How can a small helical protein cover a surface where aromatic and aliphatic side chains lie among acids and bases? Burying the oily groups is generally favorable, but any polar group that loses its water needs a new partner. That is the problem facing a 77-residue minibinder against a GyrI-like small molecule binding domain-containing protein from Candidatus Roizmanbacteria. Every structure here is predicted, and every effect reflects a computed assessment of the interface, not a measurement.

Target sequence: MKNKISKLDEKNITFLEEIKTVYVKSGSGINGAKKAFDELEIKLKSIKGRKMYGIYWQGDYYACSKIKPIDNLQRLELDTYIIPAGKYAKLIMCDWFDKLHLIASAFDQIKKENAYDRSRPEIEYYERFNKLILYLPII

Starting binder: MSDYDELSLEEILENLRYIDRRIEDMDDYYKELLENLIEEVKEFIENGGSAEEFYEKFEEDLMEVVNKYMIYYRRRR

Modelled complex:
């Protein structure tokens, strides 16, 4: 697997529309996010065709999936969260499979170059097979 | 503006093999899905197929595998 992050990563400012999700909040410990995503998968019954987001907010991690028109929210028994619309700085991580450990430092780099809006969360969007998008809310 | 160059079929195959080597305890459903994707991309390569056609046919399967990989390896920051 090639390490292309520096060549293919492009820092952009973009506007997102709100994104309605269902979520499980992470537990304590190093595996909390994995456990949250495991529980999310169980309640969704299938992750096929799902758009998955990781949300970092006030020290907690939220495992989120975009609500599909066919979802029965009462049957899912999951909490809902609306990713806020607005202005975000974007960083694309290509070939991210061996780069999950770099996410925190990538957000730190975005923060050095942008006026971070602390009223909104940091967003990890697992958009395509080989494309992870980091969104930092900015003023 | 162009977001990202699409992977070649060979790069897709390399990434699928990387995932296959990393997750030994993936349940049978996901293991079979991954193995089928590897065989399909190899068939496309052998037949001179395009990456664009492969993505059109298999993007949801690719995403299902990658979602499972992310879930397996995702840790708190």
């Amino acid at each position: 697997m090639k390490n292309k992050i520096s060549k293919l990563d492009e820092k952009n400012i973009t506007f997102l529309e709100e994104i309605k999700t269902v979520y499980v909040k992470s537990g304590s410990g190093i595996n909390g996010a994995k456990k949250a995503f495991d529980e999310l998968e169980i309640k969704l019954k299938s992750i096929k065709g799902r758009k998955m987001y990781g949300i970092y907010w006030q020290g907690d991690y939220y495992a989120c999936s975009k609500i599909k028109p066919i979802d029965n929210l009462q049957r899912l028994e999951l909490d809902t969260y609306i990713i806020p619309a607005g202005k975000y700085a974007k960083l694309i991580m290509c070939d991210w499979f061996d780069k999950l450990h770099l996410i925190a430092s990538a957000f730190d780099q975005i923060k050095k170059e942008n006026a971070y809006d602390r009223s909104r969360p940091e967003i990890e969007y697992y958009e395509r097979f080989n494309k992870l998008i980091l969104y930092l809310p900015i003023i | 503006m162009s977001d990202y160059d699409e992977l070649s079929l060979e790069e897709i195959l390399e990434n699928l093999r990387y995932i296959d080597r990393r997750i030994e305890d993936m349940d049978d459903y996901y293991k079979e899905l991954l193995e089928n994707l590897i065989e399909e991309v190899k068939e496309f390569i052998e037949n001179g197929g395009s990456a664009e056609e492969f993505y059109e046919k298999f993007e949801e399967d690719l995403m299902e595998v990658v979602n499972k990989y992310m879930i397996y390896y995702r840790r708190r920051r």

The binder meets the target mainly through helices 1 and 3 and an arginine-rich tail. Each candidate is made from, and compared with, the best design so far, called the reference.

What happens when Y4A and L16V shrink two binder side chains? The candidate scores below the reference. Y4, in the opening loop, rests against target C94, whereas alanine only grazes target R128 and K131. In helix 1, V16 keeps the leucine's contact with target F129. Lost packing may explain the drop, but neither edit is tested alone.

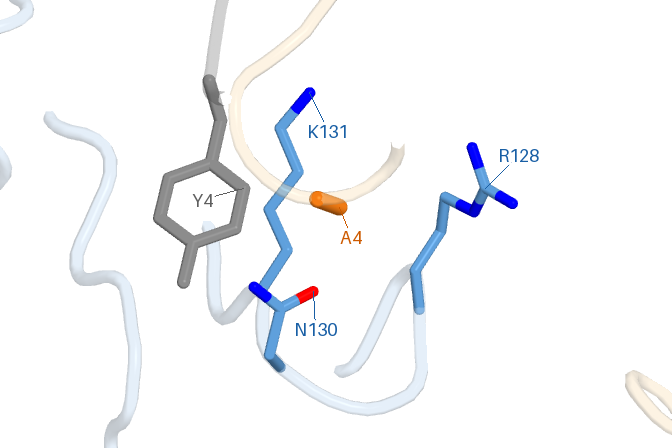
Y4A near target R128, N130 and K131, with the old side chain gray, the new one orange and target residues blue. In every panel, a dashed line is a polar contact in that particular model; the text follows the consensus of the predictions, so the two can differ.

How does R76Q fare in the tail? It ranks lower. Binder R76 hydrogen bonds to the backbone of target G27, I30 and G59 and lies against G32, while glutamine finds no lasting partner. The shorter, neutral side chain probably holds this part of the tail less well.

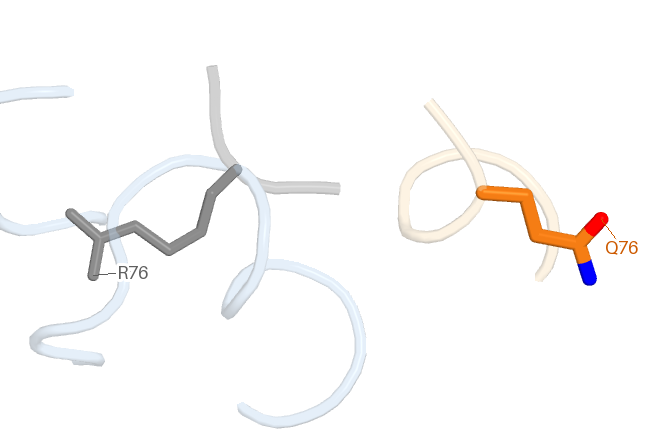
R76Q, with no target residue close enough to be drawn.

What do E60L and R74K do together? The pair is predicted to be deleterious. Position 60, in helix 3, only skims the target before and after. In the tail, lysine preserves the arginine's salt bridge to target E124 and hydrogen bond to Y126, but loses the bonds to target Y61 and the K34 backbone. Binder R76 also loses hydrogen bonds. Charge alone may be insufficient at 74, though E60L could contribute.

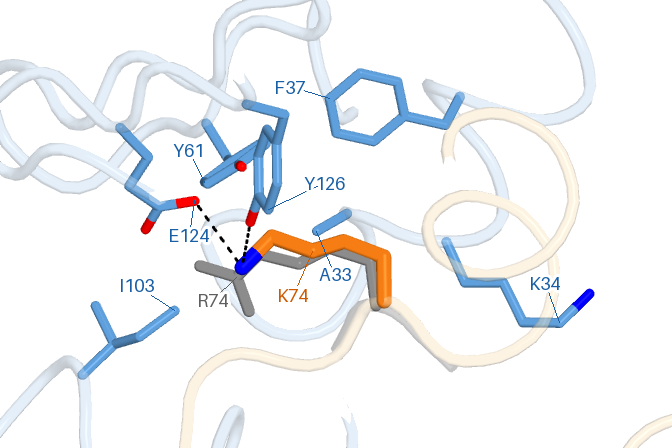
R74K among target A33, K34, F37, Y61, I103, E124 and Y126.

What follows when Y69F removes a hydroxyl from helix 3? The candidate scores far below the reference. Binder Y69 lays its ring against target W96 and F97 and hydrogen bonds to the F97 backbone. The edited binder cannot be placed reliably, so its contacts are unknown. The hydroxyl plausibly fixes the ring's position on this aromatic patch.

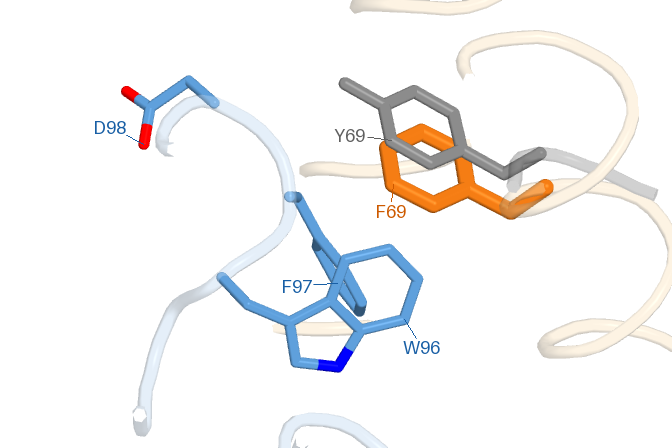
Y69F beside target W96, F97 and D98.

What about R75G, which strips a side chain from the tail? It ranks higher and becomes the reference. Arginine contacts target I30 and hydrogen bonds to N31, while glycine hardly meets either. Next door, binder R74 gains contact with target I30 and gives up Y61. Lost contacts do not explain a gain, but glycine's flexibility may let the tail settle more comfortably.

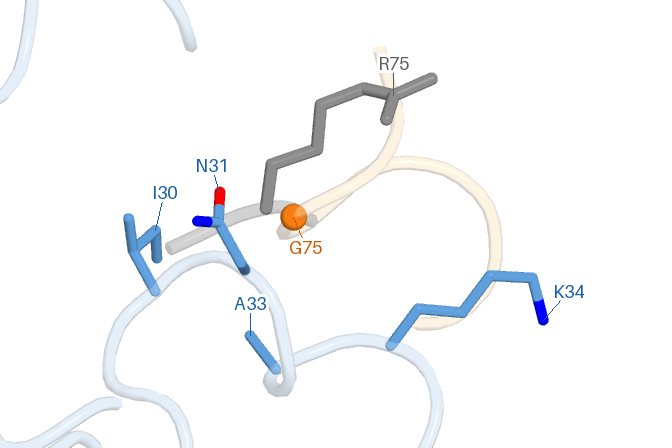
R75G near target I30, N31, A33 and K34.

How does a larger side chain, V66F, affect helix 3? It scores below the reference. Valine nestles among target W96, F97 and F129, whereas phenylalanine meets R128 and F129. The binder shifts, and its L7 leaves target F129 and N130. The ring seems too bulky for the space that valine fills.

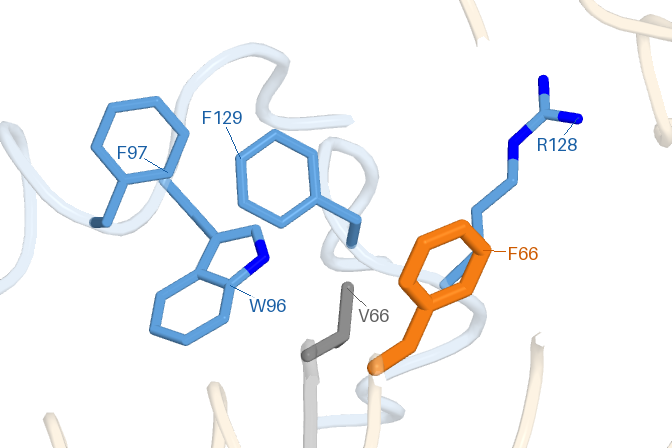
V66F with target W96, F97, R128 and F129.

What comes of Y72E and Y73M at the end of helix 3? Together they are predicted to be beneficial, and both join R75G in the reference. Y72 only brushes target K34, while glutamate forms a salt bridge with it, despite the like charge of target D38 nearby. Binder position 73 stays marginally in touch with target L100. The new ion pair is a likely explanation, but the edits are not separated.

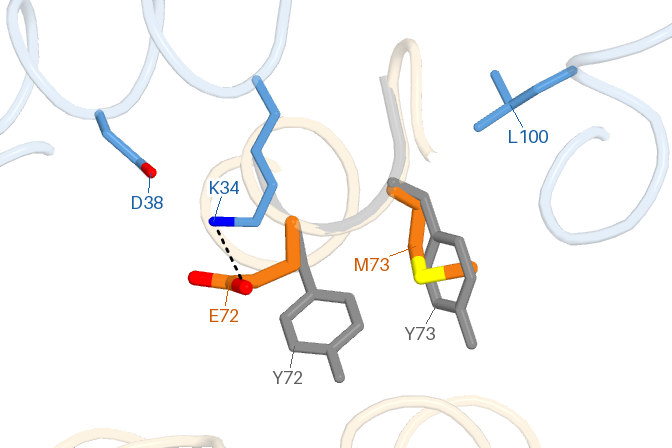
Y72E and Y73M near target K34, D38 and L100.

What if Y4F and R77Q alter both ends of the binder? The pair is predicted to be neutral and is not kept. F4 retains the contact with target C94 and adds I92 and K131, with no evident benefit. R77 initially pairs with target E122 but has no stable partner in the current reference, and glutamine merely grazes target L100 and H101.

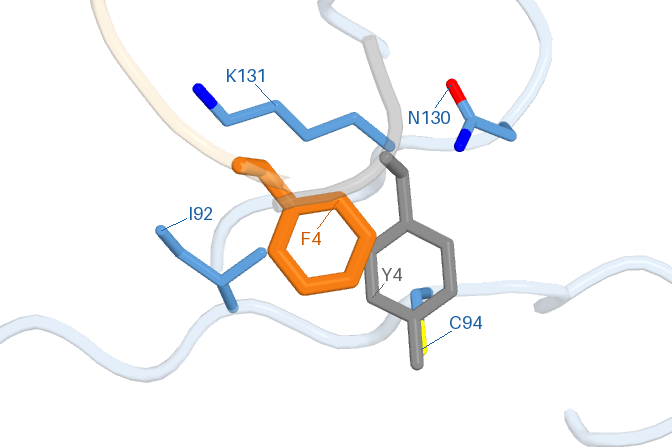
Y4F beside target I92, C94, N130 and K131.

Where does a candidate with N15D and R74F rank? It ranks far lower. In helix 1, D15 still touches target F97 and F129 but brings a negative charge near target D95. The reference's R74 hydrogen bonds to target Y56, Y126 and the K34 backbone, and pairs with E124. Phenylalanine packs into the same region without any of these polar links. Both edits could be costly.

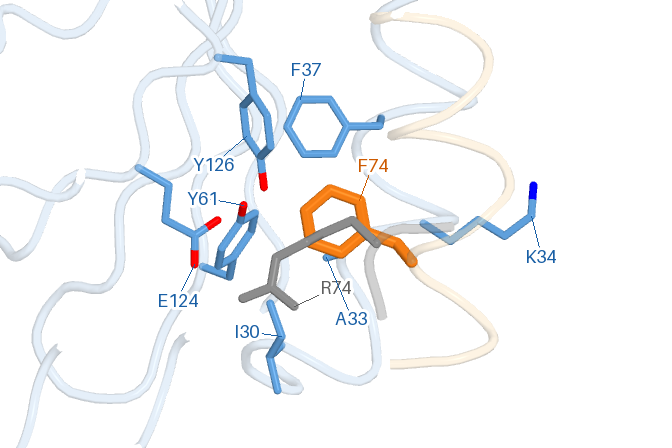
R74F among target I30, A33, K34, F37, Y61, E124 and Y126.

What does R74P do by itself? It is predicted to be strongly deleterious. Proline keeps neither the arginine's polar network nor its packing against target I30 and F37, and the binder moves. A short ring that constrains the backbone probably cannot reach those partners.

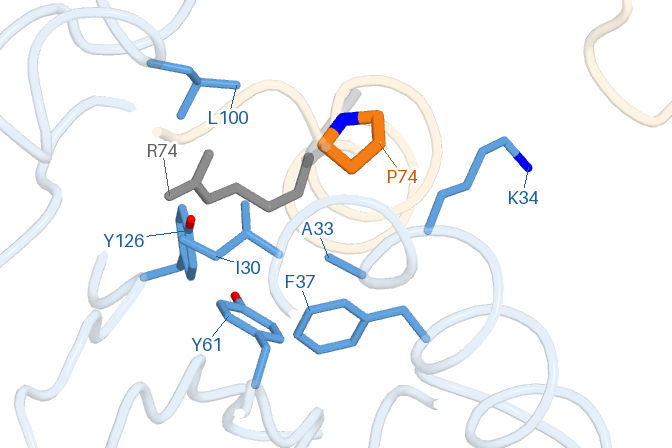
R74P with target residues including I30, K34, F37 and Y126.

How do two new aromatics, V66Y and R74F, perform? They score far below the reference. Y66 keeps target F129 but loses W96 and F97, and F74 touches target Y126 without the hydrogen bond or the E124 salt bridge. The binder shifts as it does with V66F, again suggesting crowding at 66, though the loss cannot be divided between the edits.

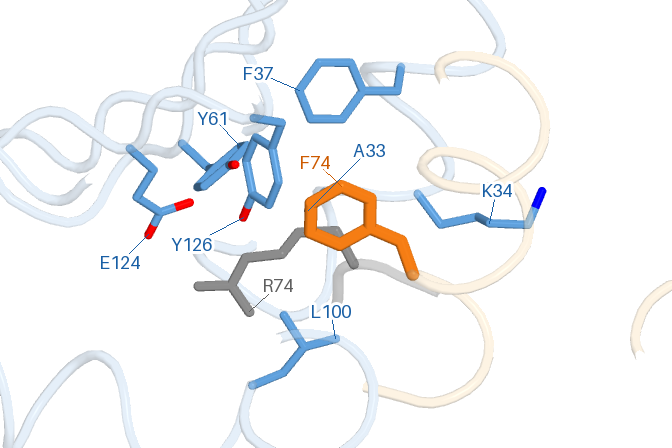
R74F with target residues including K34, F37, E124 and Y126.

And if Y69F accompanies R74F? This candidate ranks much lower. F69 stays against target W96 and F97 but has no hydroxyl to bond with the F97 backbone. F74 likewise offers packing where arginine also makes polar links. Nonpolar contact apparently cannot make up for the combined loss.

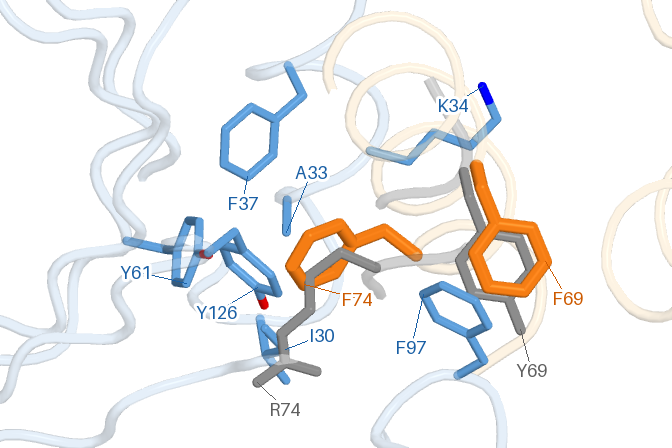
R74F and Y69F with target residues including F37, Y61, F97 and Y126.

What is the effect of M63R with R74F? The prediction is strongly deleterious. In helix 3, M63 lies against target E127 and R128, while arginine moves to G49 and R50 and hydrogen bonds to the E127 backbone. F74 again lacks the salt bridge to target E124. The new bond does not rescue the pair, and the effect of M63R alone is unknown.

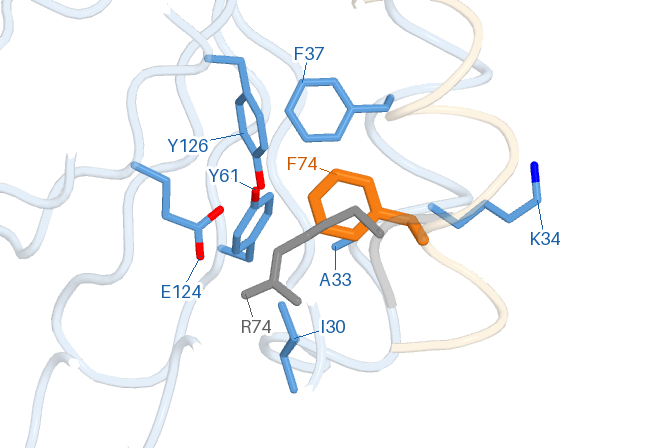
R74F near target residues including I30, F37, Y61 and E124.

How does helix 3 respond to E64G? The candidate scores about level with the reference, which stays unchanged. Glutamate rests on target K48, whereas glycine only skirts I47, K48 and G49. Binder Y30 trades its hydrogen bond to target E41 for one to the I47 backbone. The side chain at 64 appears to add little overall.

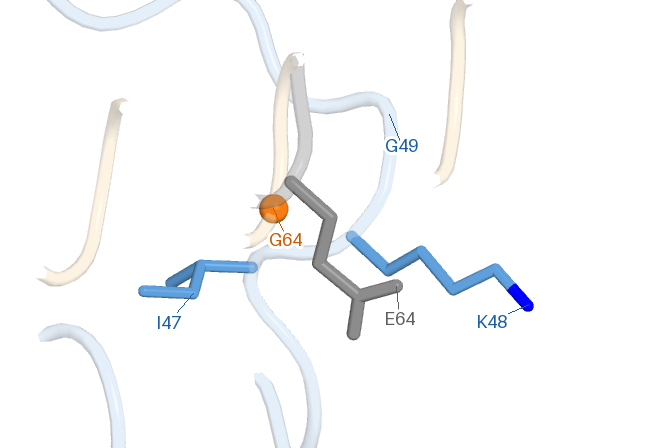
E64G beside target I47, K48 and G49.

What do two lysines, E64K and R74K, bring? The candidate ranks far lower. K64 keeps target K48 and adds contact with I47 and a hydrogen bond to S46. K74 holds target E124 and Y126 but loses the bonds to Y56 and the K34 backbone, along with packing on I30 and F37. Binder I71 also leaves target E41 and I47. Lysine may be a poor substitute for arginine's broad, flat tip, though the charge reversal at 64 may matter too.

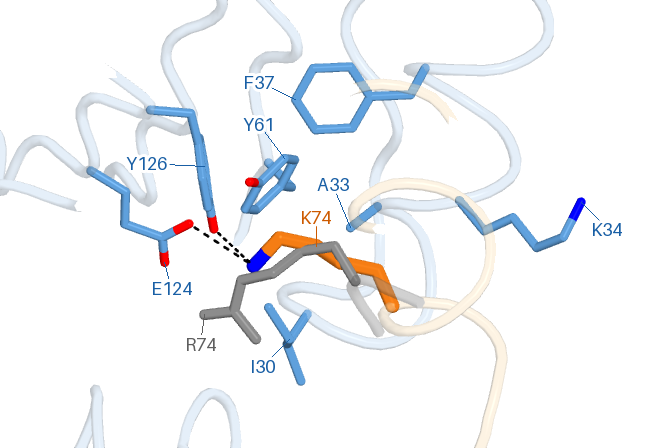
R74K among target I30, A33, K34, F37, Y61, E124 and Y126.

How does R74F fare alone? It scores below the reference. The ring contacts target I30, A33, K34, F37 and Y61, but the arginine's salt bridge and hydrogen bonds are gone, which probably explains the drop. The decline is smaller than in the paired R74F candidates, suggesting that their other edits add to the cost.

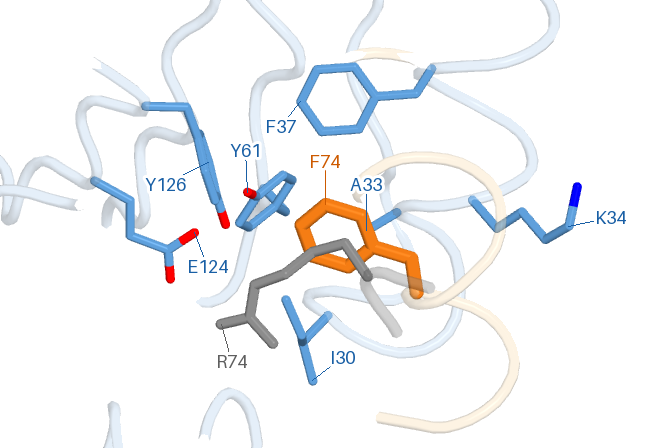
R74F with target residues including A33, F37, Y61, E124 and Y126.

What changes when E6D shortens an acid in the opening loop? The edit is predicted to be neutral and is not kept. Neither side chain has a persistent target contact, and the charge is conserved, so the interface presumably feels little difference.

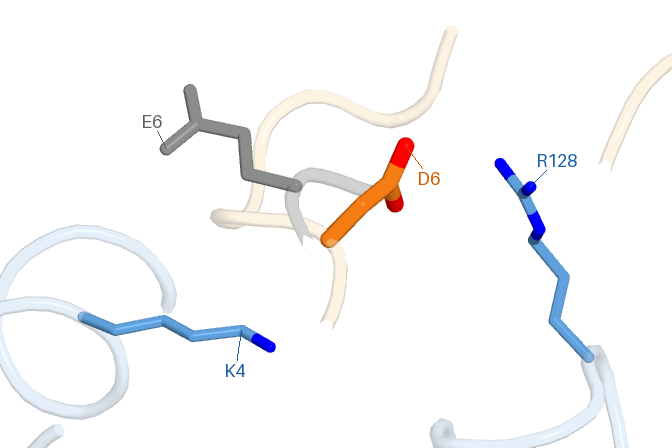
E6D with target K4 and R128.

The best design carries R75G, Y72E and Y73M. It ranks far higher than the start, and its interface is predicted with confidence.

Final binder: MSDYDELSLEEILENLRYIDRRIEDMDDYYKELLENLIEEVKEFIENGGSAEEFYEKFEEDLMEVVNKYMIEMRGRR

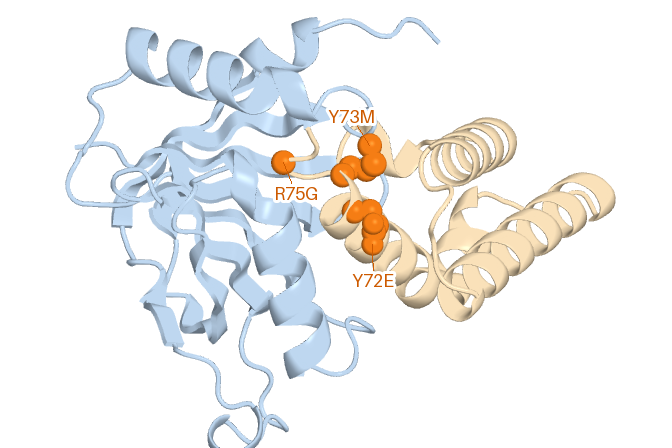
The final complex, with the target pale blue, the binder pale orange and the side chains that differ from the start as orange spheres.

The predictions favor a binder that combines close packing with well-placed polar groups. Binder N15, L16, Y18, I19, L62, V66 and Y69 cover the target's aromatic patch of W96, F97 and F129. Here position 66 does better with compact valine than with an aromatic ring, and 69 with a tyrosine whose hydroxyl reaches the target backbone. Binder M70 and I71 cover target F37, N67 bonds to the target backbone and K68 pairs with target E41, although no edit tests these positions.

At binder position 74 the predictions favor arginine, which joins target E124, Y56 and Y126 while packing against F37. They also favor glycine at 75, and glutamate at 72, facing target K34, together with methionine at 73. Binder positions 6 and 64 appear to allow some change. The edits to avoid are bulky rings at 66, loss of the hydroxyl at 69, and lysine, phenylalanine or proline at 74, with R76Q and the Y4A and L16V pair also disfavored in the starting design.